# Antibody Fv substitutions against a Rieske domain-containing protein

Target, a Rieske domain-containing protein: MGVRIAGKKDVPEGGCIAVDTPDGRAVALFNVAGQIYALDNTCPHAGGPLGEGYLEDKTVTCPWHGWSFDVTTGECQNNPDAAAQCLKTTVQGEDVLID

Starting Fv, numbered sequentially along its heavy (H:) and light (L:) chains: VH: QVQLQQSGAELVKPGASVKLSCKASGYTSTSYWIYWVKQRPGQGLEWIGEIRLLNDKTNFNEKFKSKATLTVDKSSSTAYMQLSSLTSEDSAVYYCTRWPPHDYWGQGTLVTVSA VL: DIQMTQSPASLSVSVGETVTITCRASENIDDALAWYQQKQGKSPQLLVYAADFLADGVPSRFSGSGSGTQYSLKINSLQSEDFGSYYCQHNIGHTWTFGGGTKLEIK

Computed backbone of the complex, before any changes:
Amino acid sequence: MGVRIAGKKDVPEGGCIAVDTPDGRAVALFNVAGQIYALDNTCPHAGGPLGEGYLEDKTVTCPWHGWSFDVTTGECQNNPDAAAQCLKTTVQGEDVLID
Amino acid sequence: QVQLQQSGAELVKPGASVKLSCKASGYTSTSYWIYWVKQRPGQGLEWIGEIRLLNDKTNFNEKFKSKATLTVDKSSSTAYMQLSSLTSEDSAVYYCTRWPPHDYWGQGTLVTVSA
Amino acid sequence: DIQMTQSPASLSVSVGETVTITCRASENIDDALAWYQQKQGKSPQLLVYAADFLADGVPSRFSGSGSGTQYSLKINSLQSEDFGSYYCQHNIGHTWTFGGGTKLEIK
């Protein structure tokens, strides 16, 4: 099964955080209407931390350069040839797990 | 509509401290950051630091790390910046702003440090 | 620290002219470049982010361009409301720096 990287309450509805996995991966977690989504935390533009971005609905805006991504698909609004990397997470009880 | 409303002008003595406020309204999320910017009369813009409403995380321009303290009150959506050990070099207009993708700026707070 | 060199420091131009303001970074900033306008006695306003994306509500006579270390703001067919000061600003990594500014004055 996966590894615990956060508690559900660490990611309030409409909020997002950046966390590191025990094996050193940087993960951004987003709560959209009660559902947890995950992206690689590294913005594909210049490496800004997506989990420290501004989340509105399903769109996160990187705090460094203002590129925006759909957190459910990784699609970028600013460049159709760019995408954030989606990661699979599961919620088990109060825990958010990643494989 | 997003708005940032800053506290009024301050006239203070050297060596004192002052606490400036920046009240945000119209936001739908607490994930945003409030950025603070200094502008001395006739000079350019200087980034001081930033604070995130969600978790109080801060980042600072190293130049201002010992000068400025940033806090937030989530219940009132208000960010605060305290400036300590004031000197004439601290006389400036101080802006709060939220960015990106759309910028929103407070109206600025004039701080005058006068012996 | 990445240094931002903005030029020119001031410009005196007439309504209807085309203006180009430049910003040079001391190292590659990967389009991490914004442009702001500040009118006398007012707060700055974002014009361009990520080098070439216009902020909402900004007239199409403004455009940003550049890559690597060289960036420009262009104003086509200058209007009377465009006079004021202009600043570039970068953020790559954890460092934020504004350029020195360009004062755009009516001739």
């Amino acid at each position: 099964m996966g590894v615990r990287i956060a508690g559900k309450k660490d990611v309030p509805e409409g909020g997002c955080i950046a966390v590191d996995t025990p094996d050193g991966r940087a993960v951004a977690l987003f709560n959209v209407a009660g559902q947890i989504y995950a992206l690689d935390n590294t913005c594909p533009h210049a490496g800004g931390p997506l989990g420290e971005g501004y989340l509105e609905d399903k769109t996160v805006t990187c705090p460094w350069h203002g590129w925006s991504f759909d957190v459910t698909t990784g699609e970028c609004q600013n460049n159709p040839d760019a995408a954030a990397q989606c990661l699979k997470t599961t919620v088990q009880g109060e825990d958010v797990l990643i494989d | 509509q997003v708005q940032l409303q800053q506290s009024g002008a301050e006239l203070v003595k050297p060596g004192a401290s002052v606490k400036l406020s920046c009240k945000a309204s119209g936001y739908t999320s607490t994930s945003y950051w409030i950025y603070w910017v200094k502008q001395r009369p006739g000079q350019g813009l200087e980034w001081i630091g930033e604070i995130r409403l969600l978790n109080d995380k801060t980042n600072f321009n190293e130049k201002f790390k010992s000068k400025a303290t940033l806090t937030v009150d989530k219940s009132s959506s208000t960010a605060y910046m305290q400036l300590s050990s004031l000197t004439s070099e601290d006389s400036a207009v101080y802006y709060c702003t939220r960015w990106p993708p759309h910028d929103y700026w407070g109206q600025g707070t004039l701080v005058t440090v006068s012996a | 620290d990445i240094q931002m060199t903005q030029s020119p420091a001031s410009l005196s131009v007439s309504v209807g002219e085309t203006v180009t303001i430049t910003c040079r970074a001391s190292e590659n900033i990967d389009d991490a470049l914004a442009w702001y306008q500040q009118k006398q006695g007012k707060s700055p306003q974002l014009l361009v982010y990520a080098a070439d994306f216009l902020a909402d509500g900004v007239p199409s006579r403004f455009s940003g361009s550049g890559s690597g270390t060289q960036y420009s703001l262009k104003i086509n067919s200058l209007q009377s409301e465009d006079f004021g000061s202009y600043y570039c600003q970068h953020n790559i990594g954890h460092t934020w720096t504004f350029g020195g500014g360009t004062k755009l004055e009516i001739k």

Every structure and outcome here is a computed prediction, unconfirmed by experiment.

## H:S31->G

The predicted effect of H:S31->G on binding is neutral, so the starting Fv remains the parent, the design on which the next variant is built. H:S31 hydrogen-bonds to the backbone of target L55, whereas glycine has no hydroxyl and only grazes target G53 and Y54. L:N91 also loses its contact with target W64. The serine's hydrogen bond appears to add little by itself.

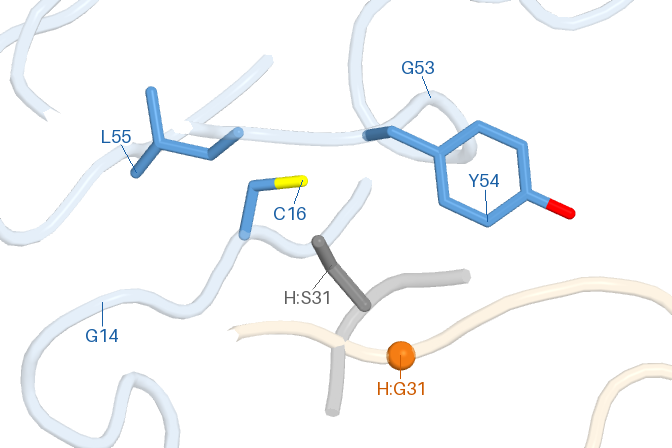
H:S31->G, with the old side chain in gray, the new residue in orange and target G14, C16, G53, Y54 and L55 in blue. Only one of the repeated predictions is pictured each time, with dashes for its possible hydrogen bonds; a bond that most other predictions lack is treated as absent in the text.

## H:L54->Y

Carrying H:L54->Y, the Fv is expected to bind more weakly than the parent, and leucine stays. H:L54, in CDR-H2, rests against target P12. Tyrosine keeps that contact, reaches target I17 and hydrogen-bonds to the backbone of target D10, while the light chain gains contacts with target W64 and H65. However, H:K57 no longer lies against target E52. The larger ring may shift the Fv in a way that costs more than the additions return.

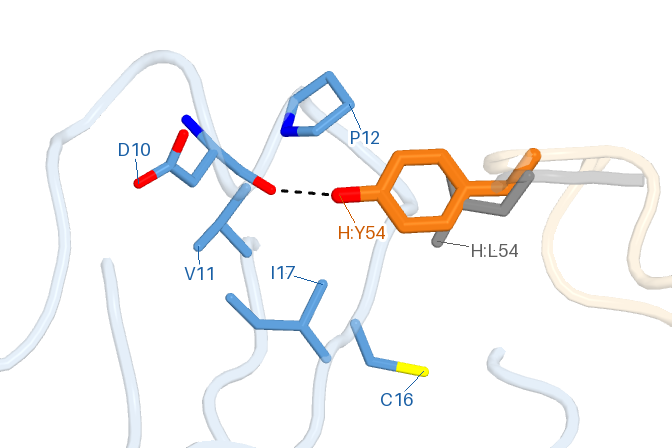
H:L54->Y beside target D10, V11, P12, C16 and I17.

## L:A50->S and L:G93->L

The variant with L:A50->S and L:G93->L matches the parent in predicted binding, and neither substitution is kept. In CDR-L2, L:A50 only skims target H45, H65 and W67, while serine hydrogen-bonds to W67 and the H65 backbone. In CDR-L3, leucine turns the glycine's marginal approach to target W64 into real packing, and L:I92 joins it there. These extra contacts bring no net benefit, possibly because burying a hydroxyl and ordering a leucine carry costs of their own.

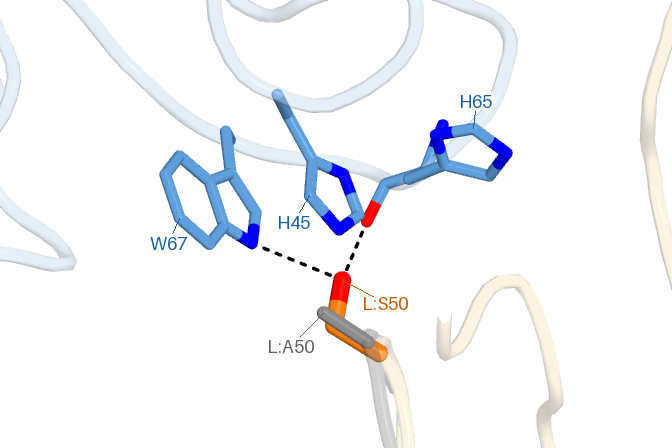
L:A50->S with target H45, H65 and W67.

## L:F53->N

For L:F53->N, the computed call on binding is neutral, and the parent is unchanged. The CDR-L2 phenylalanine leans on target N78, but the smaller, polar asparagine finds no lasting partner. The contact between L:N91 and target W64 also goes. The ring's contact with N78 therefore seems dispensable.

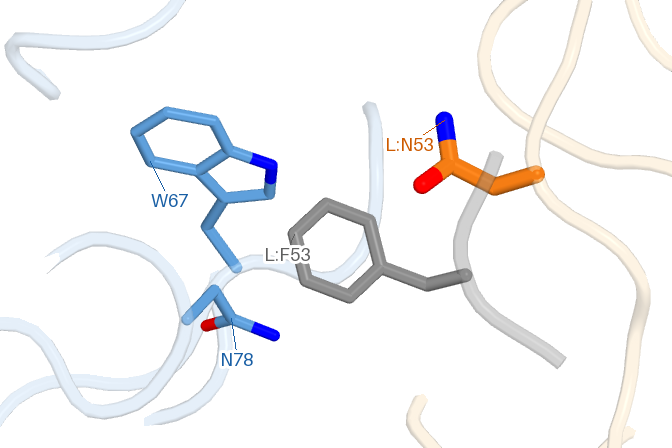
L:F53->N near target W67 and N78.

## H:S31->T

With H:S31->T, the Fv is predicted to be a stronger binder than the parent, and this variant becomes the new parent. Threonine preserves the serine's hydrogen bond to the backbone of target L55 and adds packing against target G15 and C16. Its extra methyl group plausibly helps in this setting by fitting against a strand where glycine leaves room for a close approach.

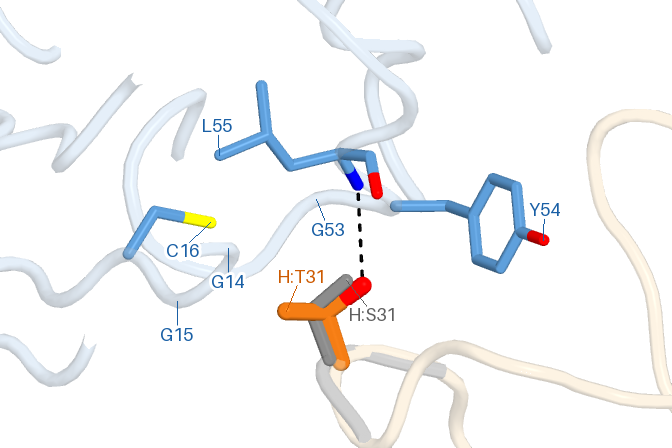
H:S31->T among target G14, G15, C16, G53, Y54 and L55.

## H:T31->V and H:P101->S

The variant with H:T31->V and H:P101->S falls far short of the parent in predicted binding and is dropped. It cannot be placed reliably on the target, so its contacts are unknown. In the parent, H:T31 meets target G15, C16 and the L55 backbone, and H:P101 in CDR-H3 sits against target Y54 and T61. Valine has threonine's shape without the hydroxyl, and serine removes a ring that both packs and stiffens the loop. Either change, or the combination, could be responsible.

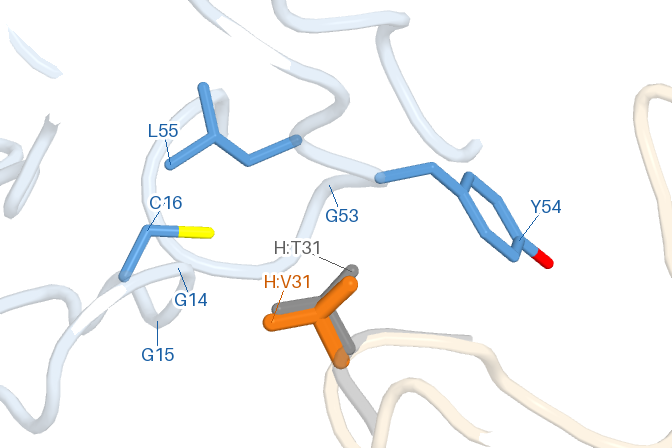
H:T31->V with target G14, G15, C16, G53, Y54 and L55.

## H:R52->G

The modelled effect of H:R52->G on binding is strongly unfavorable, so arginine is retained. From CDR-H2, H:R52 hydrogen-bonds to the backbone of target C16, G51 and G53 and lies along target E52. Glycine holds none of these contacts. A guanidinium group is well suited to bridging exposed backbone carbonyls, and the size of the loss suggests that this one anchors the heavy chain.

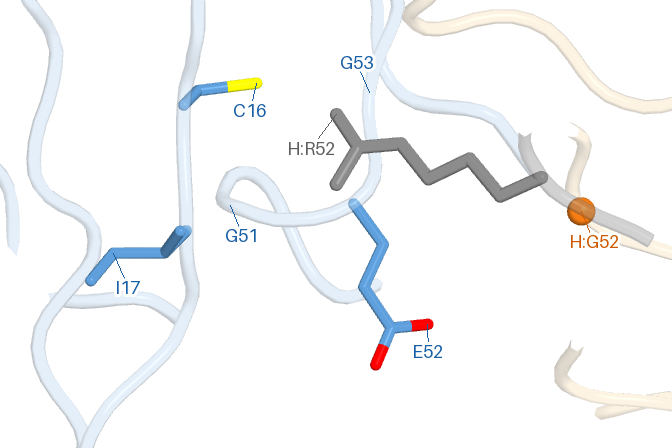
H:R52->G facing target C16, I17, G51, E52 and G53.

## H:W33->F and L:D31->E

Carrying H:W33->F and L:D31->E, the Fv is predicted to bind less well than the parent, and both are discarded. H:W33 presses against target E52 and hydrogen-bonds to its backbone. Phenylalanine keeps the packing but lacks the indole NH needed for the bond. At L:31, both acids stay at the fringe of target H45, with glutamate also brushing H65.

Elsewhere, L:A50 gains contact with target H65, and H:P100 loses target G66. The missing hydrogen bond is a likely cause of the decline, though neither substitution is tested alone.

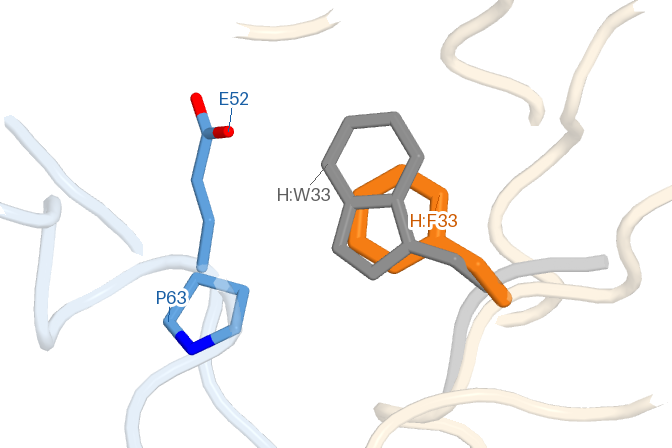
H:W33->F next to target E52 and P63.

## H:W99->Y and L:D30->Y

The variant with H:W99->Y and L:D30->Y underperforms the parent in the prediction and is set aside. H:W99 in CDR-H3 covers target H65 and G66, and tyrosine trades that packing for a hydrogen bond to the backbone of target W64. L:30 stays peripheral, near target H45 and A46 as aspartate and near A46 and H65 as tyrosine.

L:I92 gains packing with target W64, but L:G93 loses its backbone hydrogen bond to that residue and L:F53 leaves target N78. The broad indole may suit this surface better than a phenol, although the two substitutions cannot be separated.

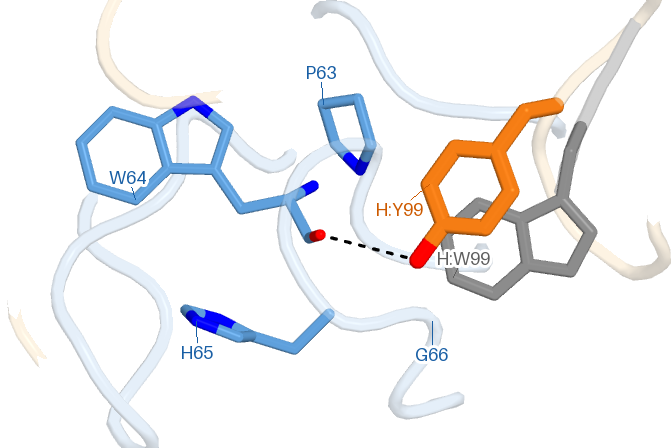
H:W99->Y with target P63, W64, H65 and G66.

## L:A32->G

For L:A32->G, the computed call on binding is favorable, and the variant takes over as parent. The CDR-L1 alanine touches target H65, whereas glycine makes only glancing contact with target H45 and H65. The contacts do not explain the gain. Removing the methyl group might relieve crowding or let the loop relax.

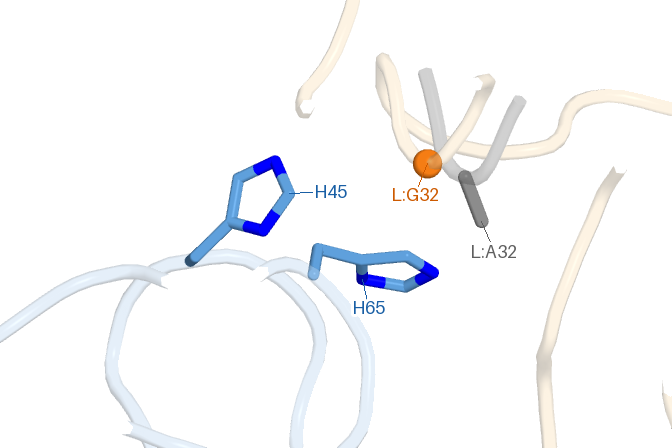
L:A32->G beside target H45 and H65.

## H:P100->Q

With H:P100->Q, the Fv is expected to be a weaker binder than the parent, so proline stays. H:P100 nestles against target T61, P63 and G66, and glutamine keeps only G66. Its neighbors suffer too: H:R98 loses target Y54, and H:P101 loses target T61. This spread suggests that the proline ring both supplies a compact nonpolar surface and holds CDR-H3 in shape.

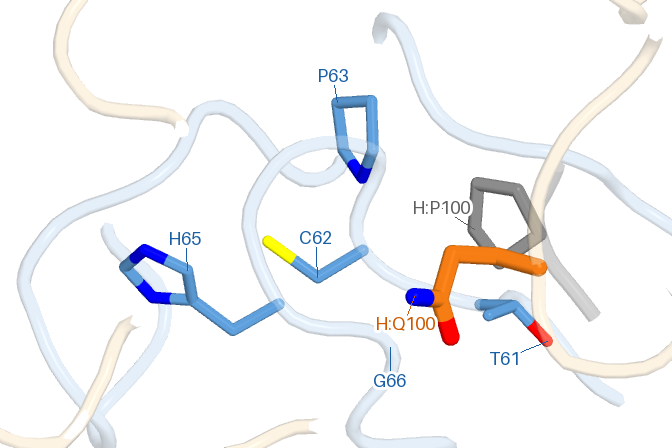
H:P100->Q with target T61, C62, P63, H65 and G66.

## H:Y32->M and L:I92->K

The variant with H:Y32->M and L:I92->K is predicted to outbind the parent, and both substitutions are carried forward. Methionine in CDR-H1 lies against target Y54, as tyrosine does in the parent. In CDR-L3, isoleucine only skirts target W64 and H65, and lysine only W64. Contacts this similar offer no clear explanation. Flexible methionine may fit the Y54 ring better, or lysine may suit a partly exposed position, but neither can be credited alone.

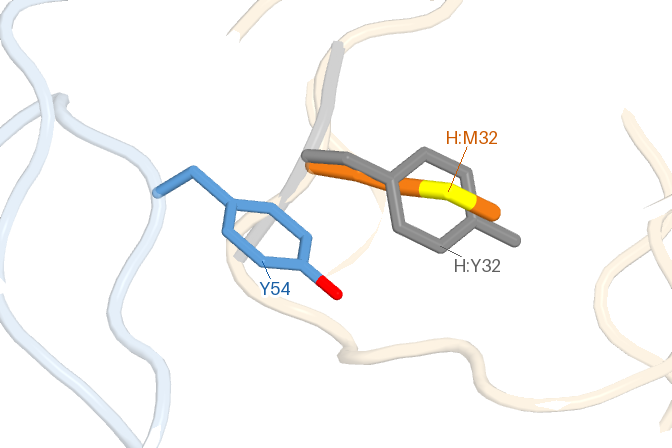
H:Y32->M against target Y54.

## H:L53->M

H:L53->M comes out neutral for predicted binding and is not adopted. Neither leucine nor methionine engages the target consistently from this CDR-H2 position. Although it lies between the contacting residues H:R52 and H:L54, exchanging one nonpolar side chain for another here appears to leave the interface alone.

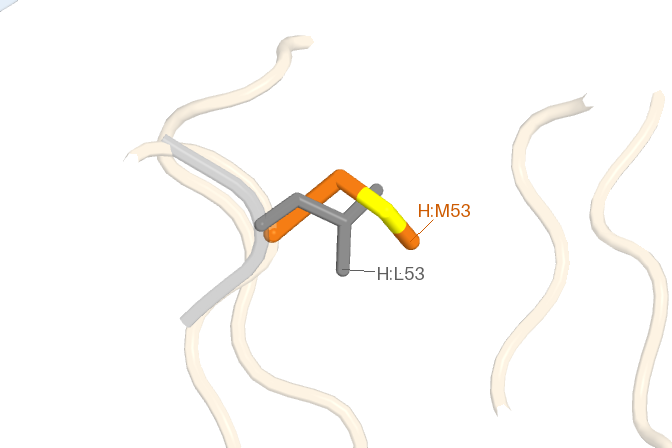
H:L53->M, with no target residue near enough to draw.

## L:T95->V

Carrying L:T95->V, the Fv is expected to bind much like the parent, which stays in place. Neither threonine nor the similarly shaped valine has a persistent target partner at this CDR-L3 position. Nearby, L:H90 gains packing with target H65 and L:H94 with target W64, but these additions yield no evident advantage.

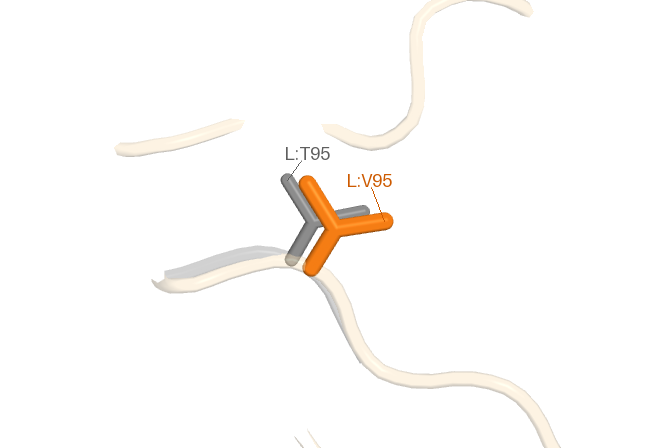
L:T95->V, with no target residue within drawing distance.

## H:T31->S

The variant with H:T31->S is level with the parent in modelled binding, and threonine is retained. Serine keeps the hydrogen bond to the backbone of target L55 but gives up the packing with target G15 and C16. Meanwhile, H:S29 gains a hydrogen bond to the backbone of target G14, which may compensate. Threonine's earlier advantage thus seems to depend on the surrounding sequence, which now includes methionine next door.

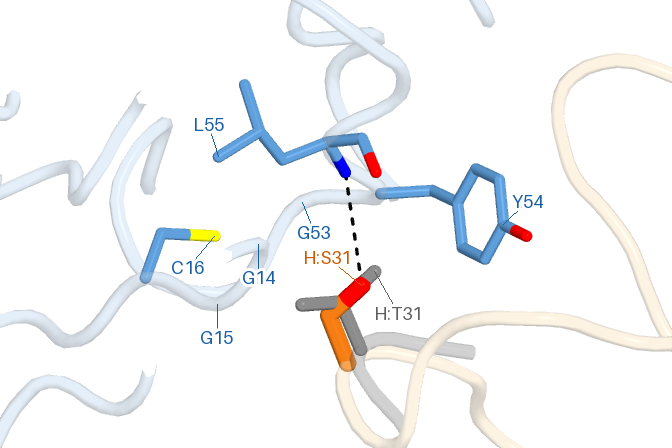
H:T31->S among target G14, G15, C16, G53, Y54 and L55.

## The resulting Fv and what the predictions favor

The best design overall carries H:S31->T, H:Y32->M, L:A32->G and L:I92->K. It is predicted to bind far better than the starting Fv, and its interface is modelled with confidence.

Final sequence: VH: QVQLQQSGAELVKPGASVKLSCKASGYTSTTMWIYWVKQRPGQGLEWIGEIRLLNDKTNFNEKFKSKATLTVDKSSSTAYMQLSSLTSEDSAVYYCTRWPPHDYWGQGTLVTVSA VL: DIQMTQSPASLSVSVGETVTITCRASENIDDGLAWYQQKQGKSPQLLVYAADFLADGVPSRFSGSGSGTQYSLKINSLQSEDFGSYYCQHNKGHTWTFGGGTKLEIK

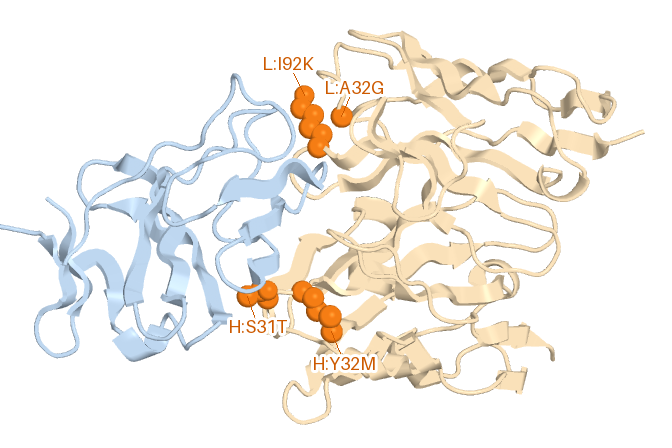
The whole final complex, with the target in pale blue, the Fv in pale orange and the side chains that differ from the start as orange spheres.

The predictions favor an interface carried mainly by the heavy chain. The target's G51–G53 loop calls for hydrogen-bond donors that reach its backbone: arginine at H:52 above all, and probably tryptophan at H:33, with H:K57 forming a salt bridge to target E52. The target surface from T61 to G66 favors proline at H:100. H:W99 and H:P101 also look worth preserving, though the evidence for each comes from paired substitutions.

Around target Y54 and L55, a small hydroxyl-bearing residue suits H:31, with threonine matching or beating serine. Methionine at H:32 is favored in company with lysine at L:92. Near target H65, glycine is preferred to alanine at L:32.

The predictions argue against stripping the side chain from H:52, replacing the H:100 ring with a flexible polar chain, or enlarging H:L54 to tyrosine. They also give little reason to chase extra light-chain contacts with target W64 and H65, which appear repeatedly without improving predicted binding.